Shaping a minibinder against a RidA family protein

The target is a RidA family protein from Enterobacteriaceae. Its site is a mostly helical surface where a small nonpolar patch lies among charged and polar side chains.

Target sequence: MTREVLPAPLPDPAQPFSWITRGAGLLFTGHGPVRADGTLETGSSEKQIALTLSNLRDTLQAAGSNCDRVLQMTVWLCRVEDVPLLDRLYRQFFSAPWPNRATVIVERLVADGMNIEIAATALAGEQ

Starting minibinder, 91 residues: GIVEKLKKAETVDEYVDIVFDALFDENLSEEEKKEIAQLFYDFLLSEEGAEVVKKFKGYEKEMDALFLAVSSYNKDLSAEDMTETYKEIVK

The two are predicted to dock like this:
């Protein structure tokens, strides 16, 4: 088994997971509204969504990839009202032809005040 | 307005919250939010705006997220230009 953990431009998680792994030509990564110092942004949904998308983009770029190479993602939101905010900000990171996406509304995410989480699979970097 | 509040911001959180609060205000029209985004952009490029932002070295991630949100309300504005401006100011 050859799971490769790649560095990410965020402090290492305190919990037992990696920000990003590589295998079979693919990158697997998950993100929430984590600030540069490793603490969680719990302010407005707009702040959380912008930061989470930025974390996804920055982590893909650090791995030699980018948002255009994302194949599939799932977005978890705590509020259906946040879907239009997501889509407004999302268009700053992605364009047609769009990656596959599922958007799911959940009662809670793992941390108090957390309104968004994204998991994504992307093509690994090329020369 | 927004510019007067931005002049008084002492932390990056205050600065960022001022802008997000204005853009999230449900009582404002899309055209009013577009104008606010333009005012923010013009202030960021001003000498006074640069002096405020100079205090926020090391917050590239937070500022980049802010600039992306601002440009989402005004397509004439480039988040990349704002990020580059910020990086030059705090260099």
């Amino acid at each position: 088994m050859t799971r490769e953990v790649l560095p990410a431009p965020l402090p290492d998680p305190a919990q037992p997971f990696s920000w990003i792994t590589r295998g079979a030509g693919l990158l697997f990564t998950g993100h929430g509204p984590v600030r540069a110092d490793g603490t969680l942004e719990t302010g407005s949904s707009e702040k959380q969504i912008a930061l989470t998308l930025s974390n996804l983009r920055d982590t893909l770029q650090a791995a030699g990839s980018n948002c255009d190479r994302v194949l599939q993602m799932t977005v978890w939101l705590c509020r259906v009202e946040d879907v239009p905010l997501l889509d407004r900000l999302y268009r700053q990171f992605f364009s047609a032809p769009w990656p596959n996406r599922a958007t799911v509304i959940v009662e809670r995410l793992v941390a108090d005040g957390m309104n968004i989480e994204i998991a994504a699979t992307a093509l690994a970097g090329e020369q | 307005g927004i510019v007067e509040k931005l002049k008084k911001a002492e932390t990056v959180d205050e600065y960022v919250d001022i802008v997000f609060d204005a853009l999230f205000d449900e009582n404002l029209s899309e055209e009013e939010k577009k104008e606010i985004a333009q005012l923010f952009y013009d202030f960021l490029l001003s000498e006074e705006g640069a002096e405020v932002v100079k205090k926020f070295k090391g917050y590239e991630k937070e500022m980049d997220a802010l600039f992306l949100a601002v440009s989402s309300y005004n397509k004439d504005l480039s988040a990349e230009d704002m990020t580059e401006t910020y990086k030059e100011i705090v260099k």

All structures and binding effects here are model predictions, so experiments might show something different.

At the start, binder helix 5 supplies most of the interface, including Ala65 against target Ala50 and Leu51, and Leu68 against target Phe93. On helix 2, Asp17 pairs with target Lys47, and on helix 3, Glu30 pairs with target Arg88. Every substitution is in the binder, and each mutant is compared with the working design, meaning the best so far.

What does alanine in place of Ser71 do?

Prediction: Modelled affinity is about unchanged, and the serine stays. Its hydrogen bond to target Gln92 gives way to a faint contact, suggesting that this bond contributes little.

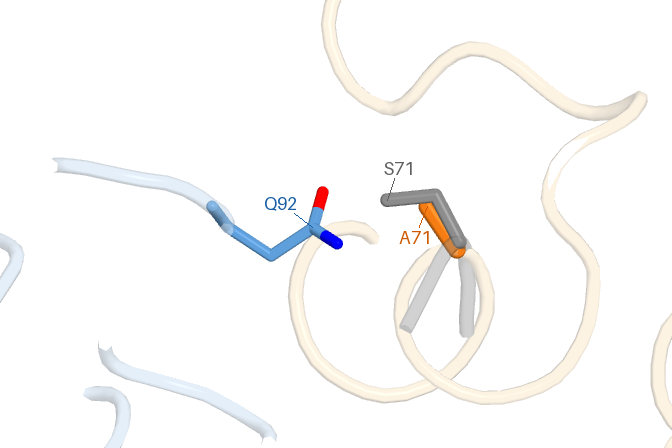
Alanine (orange, new) in place of binder Ser71 (gray, old), with target Gln92 in blue. Each close-up shows one of several predicted models, with close polar atoms joined by dashes; the discussion ignores those that don't recur across predictions.

What about lysine in place of Glu62?

Prediction: The mutant is far less likely to bind, by the model, and is dropped. Glu62 only grazes target Arg35 and Ala36, yet with lysine the binder cannot be placed reliably. Repulsion from Arg35 is a possible cause.

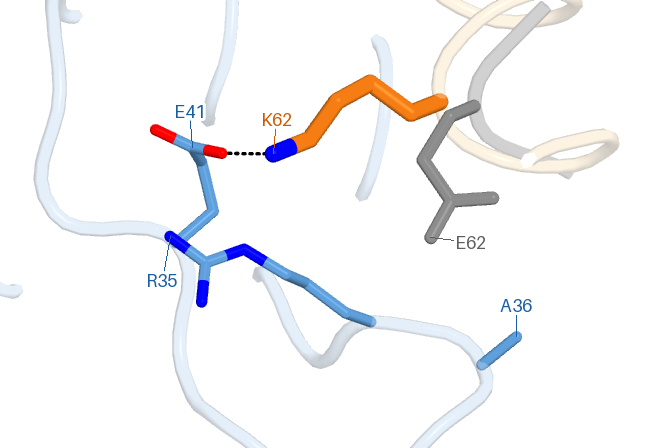
Lysine in place of binder Glu62, with target Arg35, Ala36 and Glu41.

How do arginine in place of Phe20 and lysines in place of Asp64 and Ala65 fare?

Prediction: Computed affinity decreases sharply, so none is kept. Phe20 rests against target Glu46 and Lys47, Asp64 forms a salt bridge with target Arg57, and Ala65 meets the nonpolar patch. The mutant has no dependable binding arrangement, perhaps because its new positive charges face positive or nonpolar partners.

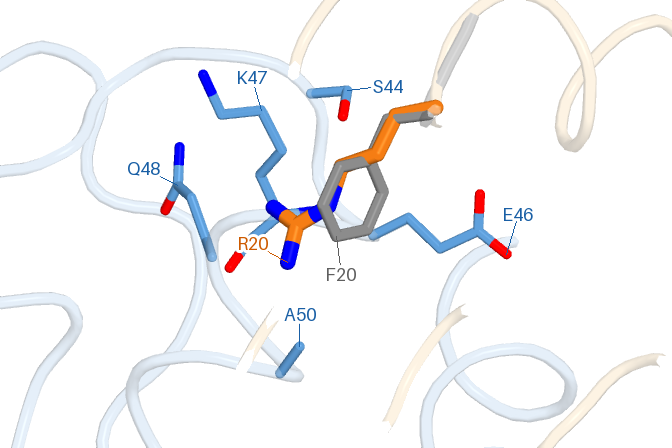
Arginine in place of binder Phe20, with target Ser44, Glu46 and Lys47.

What follows from phenylalanine in place of Ser72?

Prediction: The substitution is expected to destabilize the complex greatly, and the serine stays. Ser72 lies against target Arg88 and Gln92, its backbone hydrogen bonding to Arg88. The model cannot settle on a position for the mutant, and a bulky ring may simply not fit.

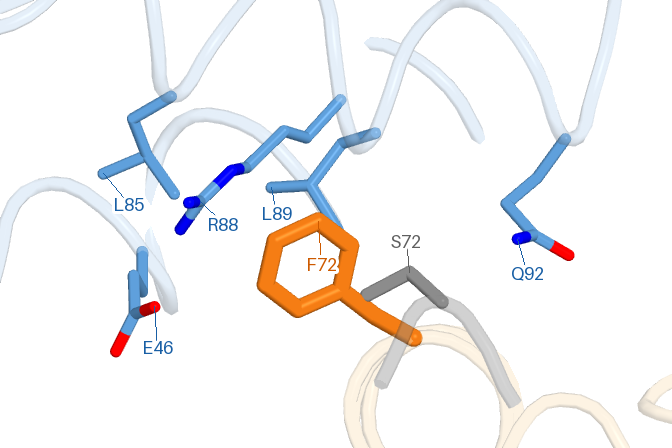
Phenylalanine in place of binder Ser72, with target Arg88, Leu89 and Gln92.

What does glutamate in place of Phe24 do?

Prediction: Modelled affinity increases, and Glu24 enters the working design. The ring's contact with target Leu85 is exchanged for a hydrogen bond to target Ser44 and packing against target Glu46. These gains apparently outweigh both the like charge of Glu46 and the loss of binder Ser72's backbone bond to target Arg88.

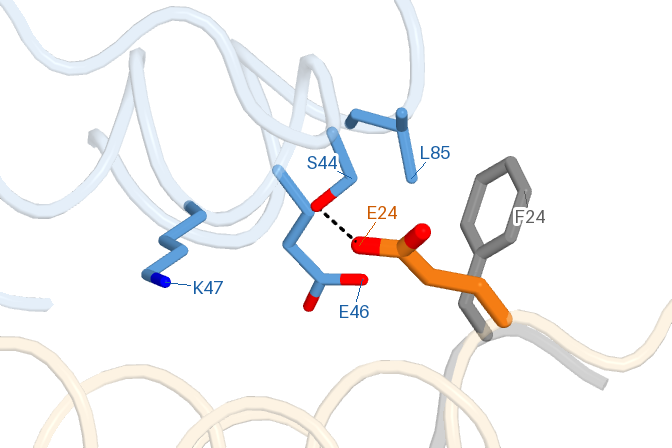
Glutamate in place of binder Phe24, with target Ser44, Glu46 and Leu85.

What about methionine in place of Leu68?

Prediction: This is computed to stabilize the complex and is carried forward. Leucine packs against target Phe93, while methionine reaches target Gln92 as well. Its longer, flexible chain probably follows the surface more closely.

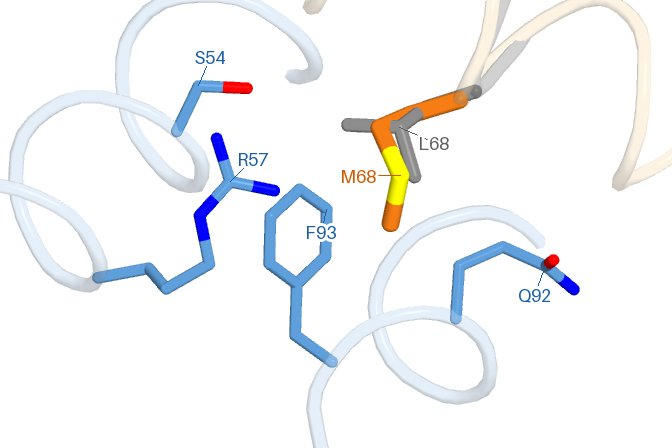
Methionine in place of binder Leu68, with target Gln92 and Phe93.

What happens with tyrosine in place of Phe20, serine in place of Tyr59 and arginine in place of Thr83?

Prediction: The mutant is more likely to bind, by the model, and becomes the working design. Tyr20 keeps the ring's packing against target Glu46 and Lys47, and binder loop position 59 has no lasting target contact either way. Arg83, unlike threonine, approaches target Arg57, and binder Asp13 nears target Glu41. Both are like-charge pairs, so the contacts do not explain the gain.

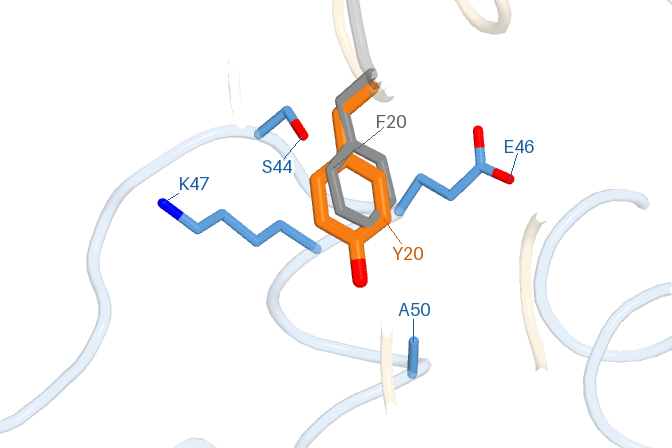
Tyrosine in place of binder Phe20, with target Glu46 and Lys47.

How do glutamine in place of Glu24, arginine in place of Glu62 and valine in place of Met68 fare?

Prediction: Computed affinity decreases steeply, and the set is discarded. No trustworthy complex emerges. Valine may be too short to span target Gln92 and Phe93, and a positive charge again sits near target Arg35, but neither effect can be separated from the loss of Glu24.

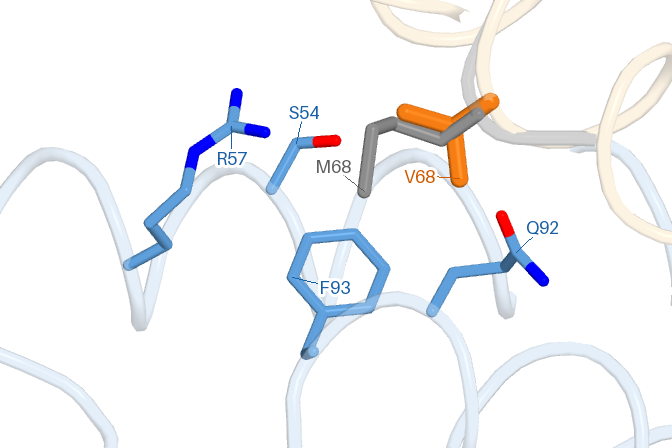
Valine in place of binder Met68, with target Gln92 and Phe93.

What about aspartate in place of Tyr20, tryptophan in place of Asp64 and lysine in place of Tyr73?

Prediction: The model finds binding much less likely, so the working design stands. The mutant's placement is uncertain. It gives up two rings that lie against target Glu46, including the hydrogen-bonding Tyr73, and the acid that pairs with target Arg57. Any of these losses could matter.

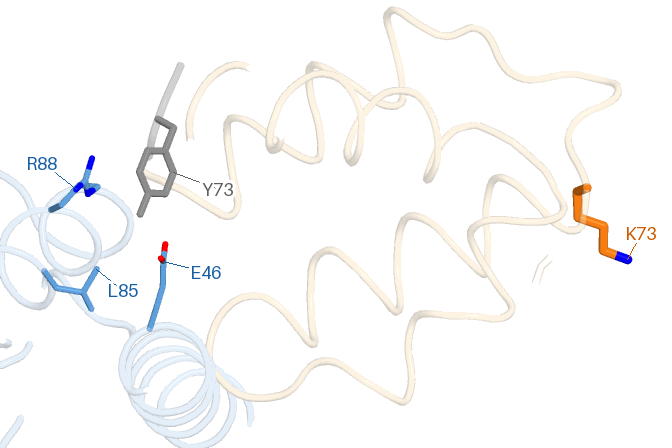
Lysine in place of binder Tyr73, with target Glu46, Leu85 and Arg88.

What comes of proline in place of Glu24, arginine in place of Lys61 and asparagine in place of Tyr73?

Prediction: Together they are expected to destabilize the complex severely, and none is kept. Lys61 hydrogen bonds to target Asn55 and pairs with target Asp58, whereas the mutant yields no reliable contacts. Arginine may fit that spot poorly, proline may disturb helix 2, and asparagine lacks the ring that covers target Glu46 and Arg88.

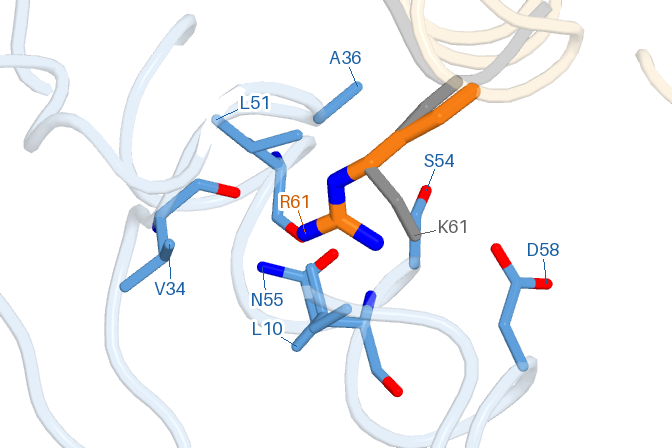
Arginine in place of binder Lys61, with target Leu51, Asn55 and Asp58.

What happens with valine in place of Ala65, serine in place of Ala69 and alanine in place of Ser71?

Prediction: Modelled affinity increases, and all three join the working design. Val65 offers more nonpolar surface to the same target residues, Ala50 and Leu51, while Ser69 and Ala71 only brush the target. Binder Lys61 gains a hydrogen bond to target Ser54, and binder Ser72 gains one to target Arg88. Binder Glu30 loses its salt bridge, Glu24 loses its packing, and Asp13 is no longer near target Glu41. Better filling by valine is plausible, though it is never tested alone.

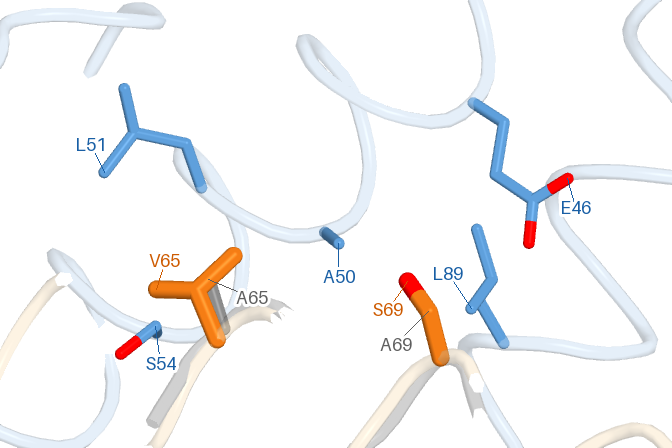
Valine in place of binder Ala65 and serine in place of Ala69, with target Glu46, Ala50, Leu51 and Leu89.

How do serine in place of Glu24, phenylalanine in place of Met68 and isoleucine in place of Ala79 fare?

Prediction: Computed affinity decreases, and the mutant is set aside. Phe68 keeps methionine's partners and adds target Arg57, binder Ser69 now meets target Glu46, and position 79 still just skims target Gln92. Ser24 lacks the hydrogen bond to target Ser44, which may cost more than the added packing returns.

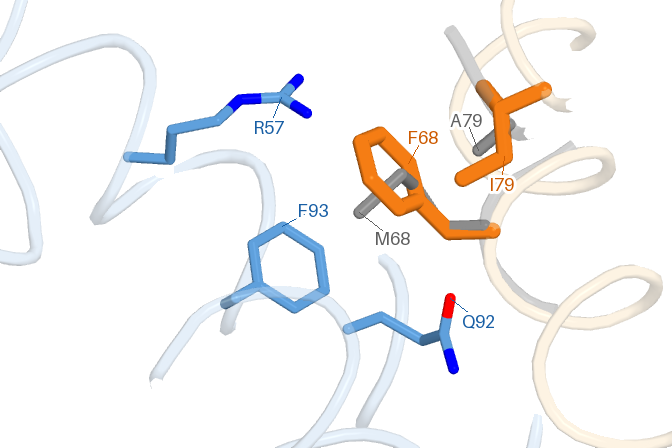
Phenylalanine in place of binder Met68 and isoleucine in place of Ala79, with target Arg57, Gln92 and Phe93.

What about glutamine in place of Asp17, glutamate in place of Lys61 and isoleucine in place of Val65?

Prediction: The combination is computed to destabilize the complex greatly and is dropped. The salt bridge to target Lys47 becomes a hydrogen bond. Glu61 bonds to the backbone of target Ala36, giving up lysine's links to target Ser54, Asn55 and Asp58. Ile65 keeps valine's partners, so the lost charge pairs are a likely cause, although its bulk could contribute.

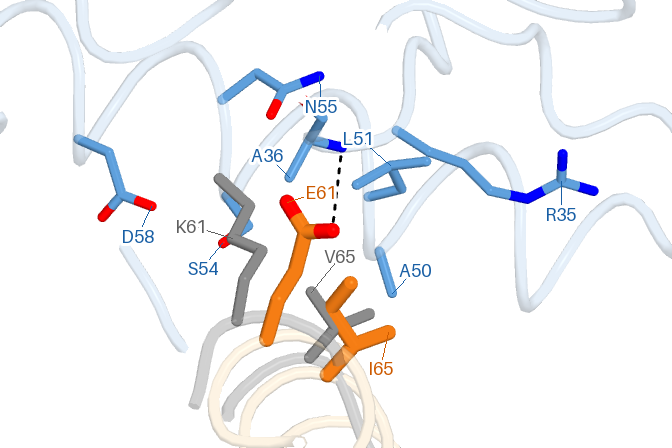
Glutamate in place of binder Lys61 and isoleucine in place of Val65, with target Ala36, Leu51, Asn55 and Asp58.

What does glutamate in place of Arg83 do?

Prediction: Binding is about as likely as before, by the model, and Arg83 stays. Glutamate removes the like charge near target Arg57 but finds no steady partner, suggesting that this repulsion matters little.

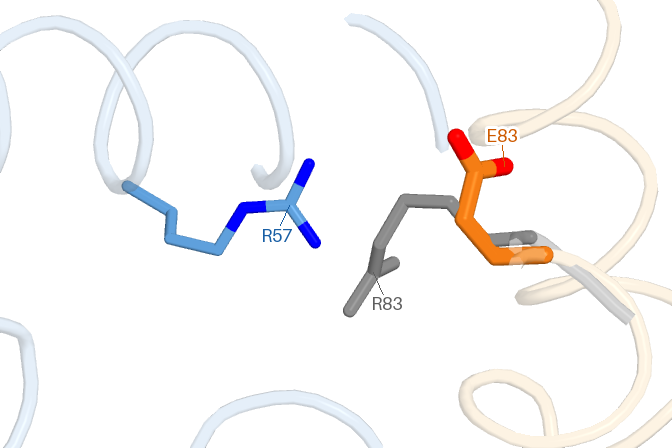
Glutamate in place of binder Arg83, with target Arg57.

What comes of glutamate in place of Asp64, asparagine in place of Ser69 and valine in place of Ala71?

Prediction: Modelled affinity decreases greatly, and the working design stands. Glu64 still pairs with target Arg57 but nears the negative target Asp58. Asn69 bonds to the backbone of target Glu46, and both it and binder Glu24 pack against that residue, while Val71 hardly touches the target. Binder Lys61 loses its bond to target Asn55 and approaches Arg57, and binder Met68 and Ser72 lose their packing against target Gln92. The larger side chains may disturb a close fit along helix 5.

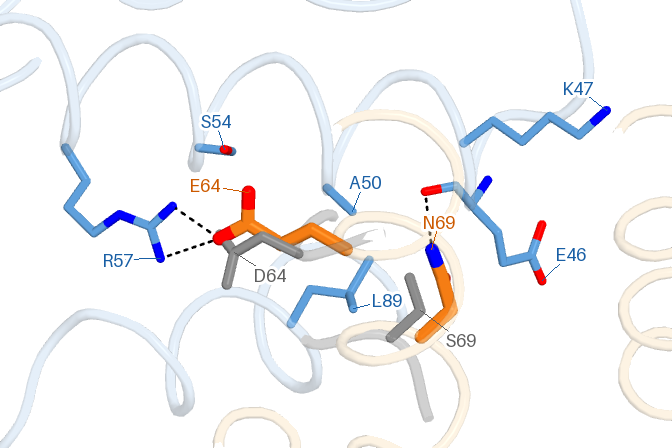
Asparagine in place of binder Ser69 and glutamate in place of Asp64, with target Glu46, Ala50 and Arg57.

What happens with leucine in place of Tyr20, isoleucine in place of Val65 and valine in place of Ala79?

Prediction: The mutant is much less likely to bind, by the model, and is not kept. Leu20 holds target Lys47 but loses target Glu46, which binder Glu24 now packs against and Ser69 hydrogen bonds to. Val79 stays peripheral. Ile65 extends to target Ser54, binder Lys61 loses its bond to that serine, and binder Ser72 parts from target Leu89. Crowding at position 65 or the missing ring could be responsible.

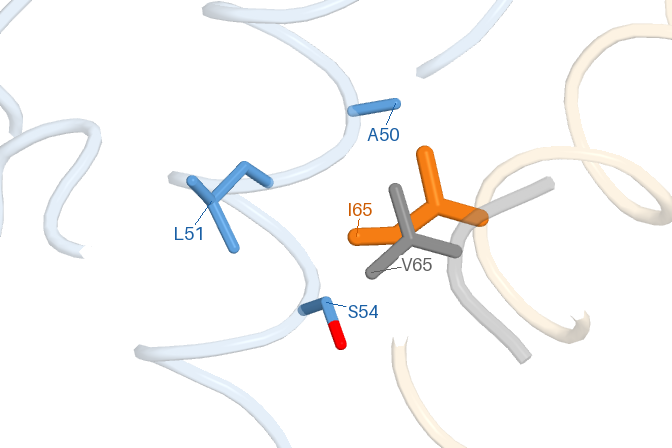
Isoleucine in place of binder Val65, with target Ala50, Leu51 and Ser54.

How do glutamine in place of Lys61, tyrosine in place of Val65 and leucine in place of Met68 fare?

Prediction: They are expected to destabilize the complex strongly and are discarded. Gln61 trades lysine's polar partners for target Arg35, Ala36 and Leu51, Tyr65 leaves Leu51 for target Glu46 and Lys47, and Leu68 adds target Ala50. The binder shifts, perhaps to accommodate the tyrosine. Its Tyr20 loses its packing, its Asp13 takes over the salt bridge from Asp17, and its backbone at Leu77 and Ala79 bonds to target Gln92. These new contacts apparently do not make up for the old.

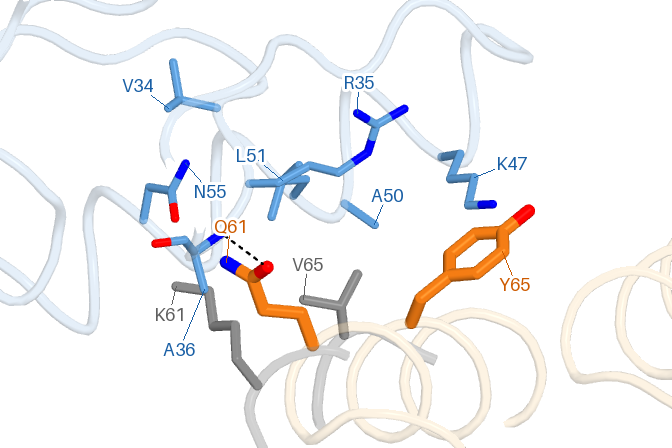
Glutamine in place of binder Lys61 and tyrosine in place of Val65, with target Ala36, Lys47, Ala50 and Leu51.

The best design carries Tyr20, Glu24, Ser59, Val65, Met68, Ser69, Ala71 and Arg83. It is predicted to be far more likely to bind than the start, and its interface is modelled with confidence.

Final sequence: GIVEKLKKAETVDEYVDIVYDALEDENLSEEEKKEIAQLFYDFLLSEEGAEVVKKFKGSEKEMDVLFMSVASYNKDLSAEDMRETYKEIVK

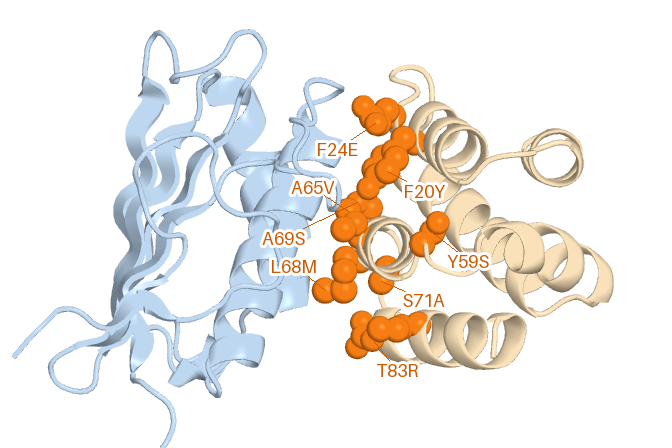
The final complex, with the target pale blue, the binder pale orange and side chains that differ from the start as orange spheres.

The predictions favor a closely fitted helix 5 with a nonpolar center: compact valine at 65 against target Ala50 and Leu51, and flexible methionine at 68 across target Gln92 and Phe93. Around it they favor lysine at 61 for target Ser54, Asn55 and Asp58, aspartate at 64 for target Arg57, small serine at 72 for target Arg88, and tyrosine at 73 for target Glu46 and Arg88. On helix 2 they favor an acid at 17 for target Lys47, an aromatic ring at 20 over target Glu46 and Lys47, and glutamate at 24 to reach target Ser44. Of these, only positions 24, 68 and 72 are tested singly.

The predictions disfavor a positive charge at binder position 62 and a bulky ring at 72. Less certainly, since the evidence comes from combined substitutions, they argue against breaking the charge pairs at 17, 61 and 64, removing the rings at 20 and 73, or going larger than valine at 65.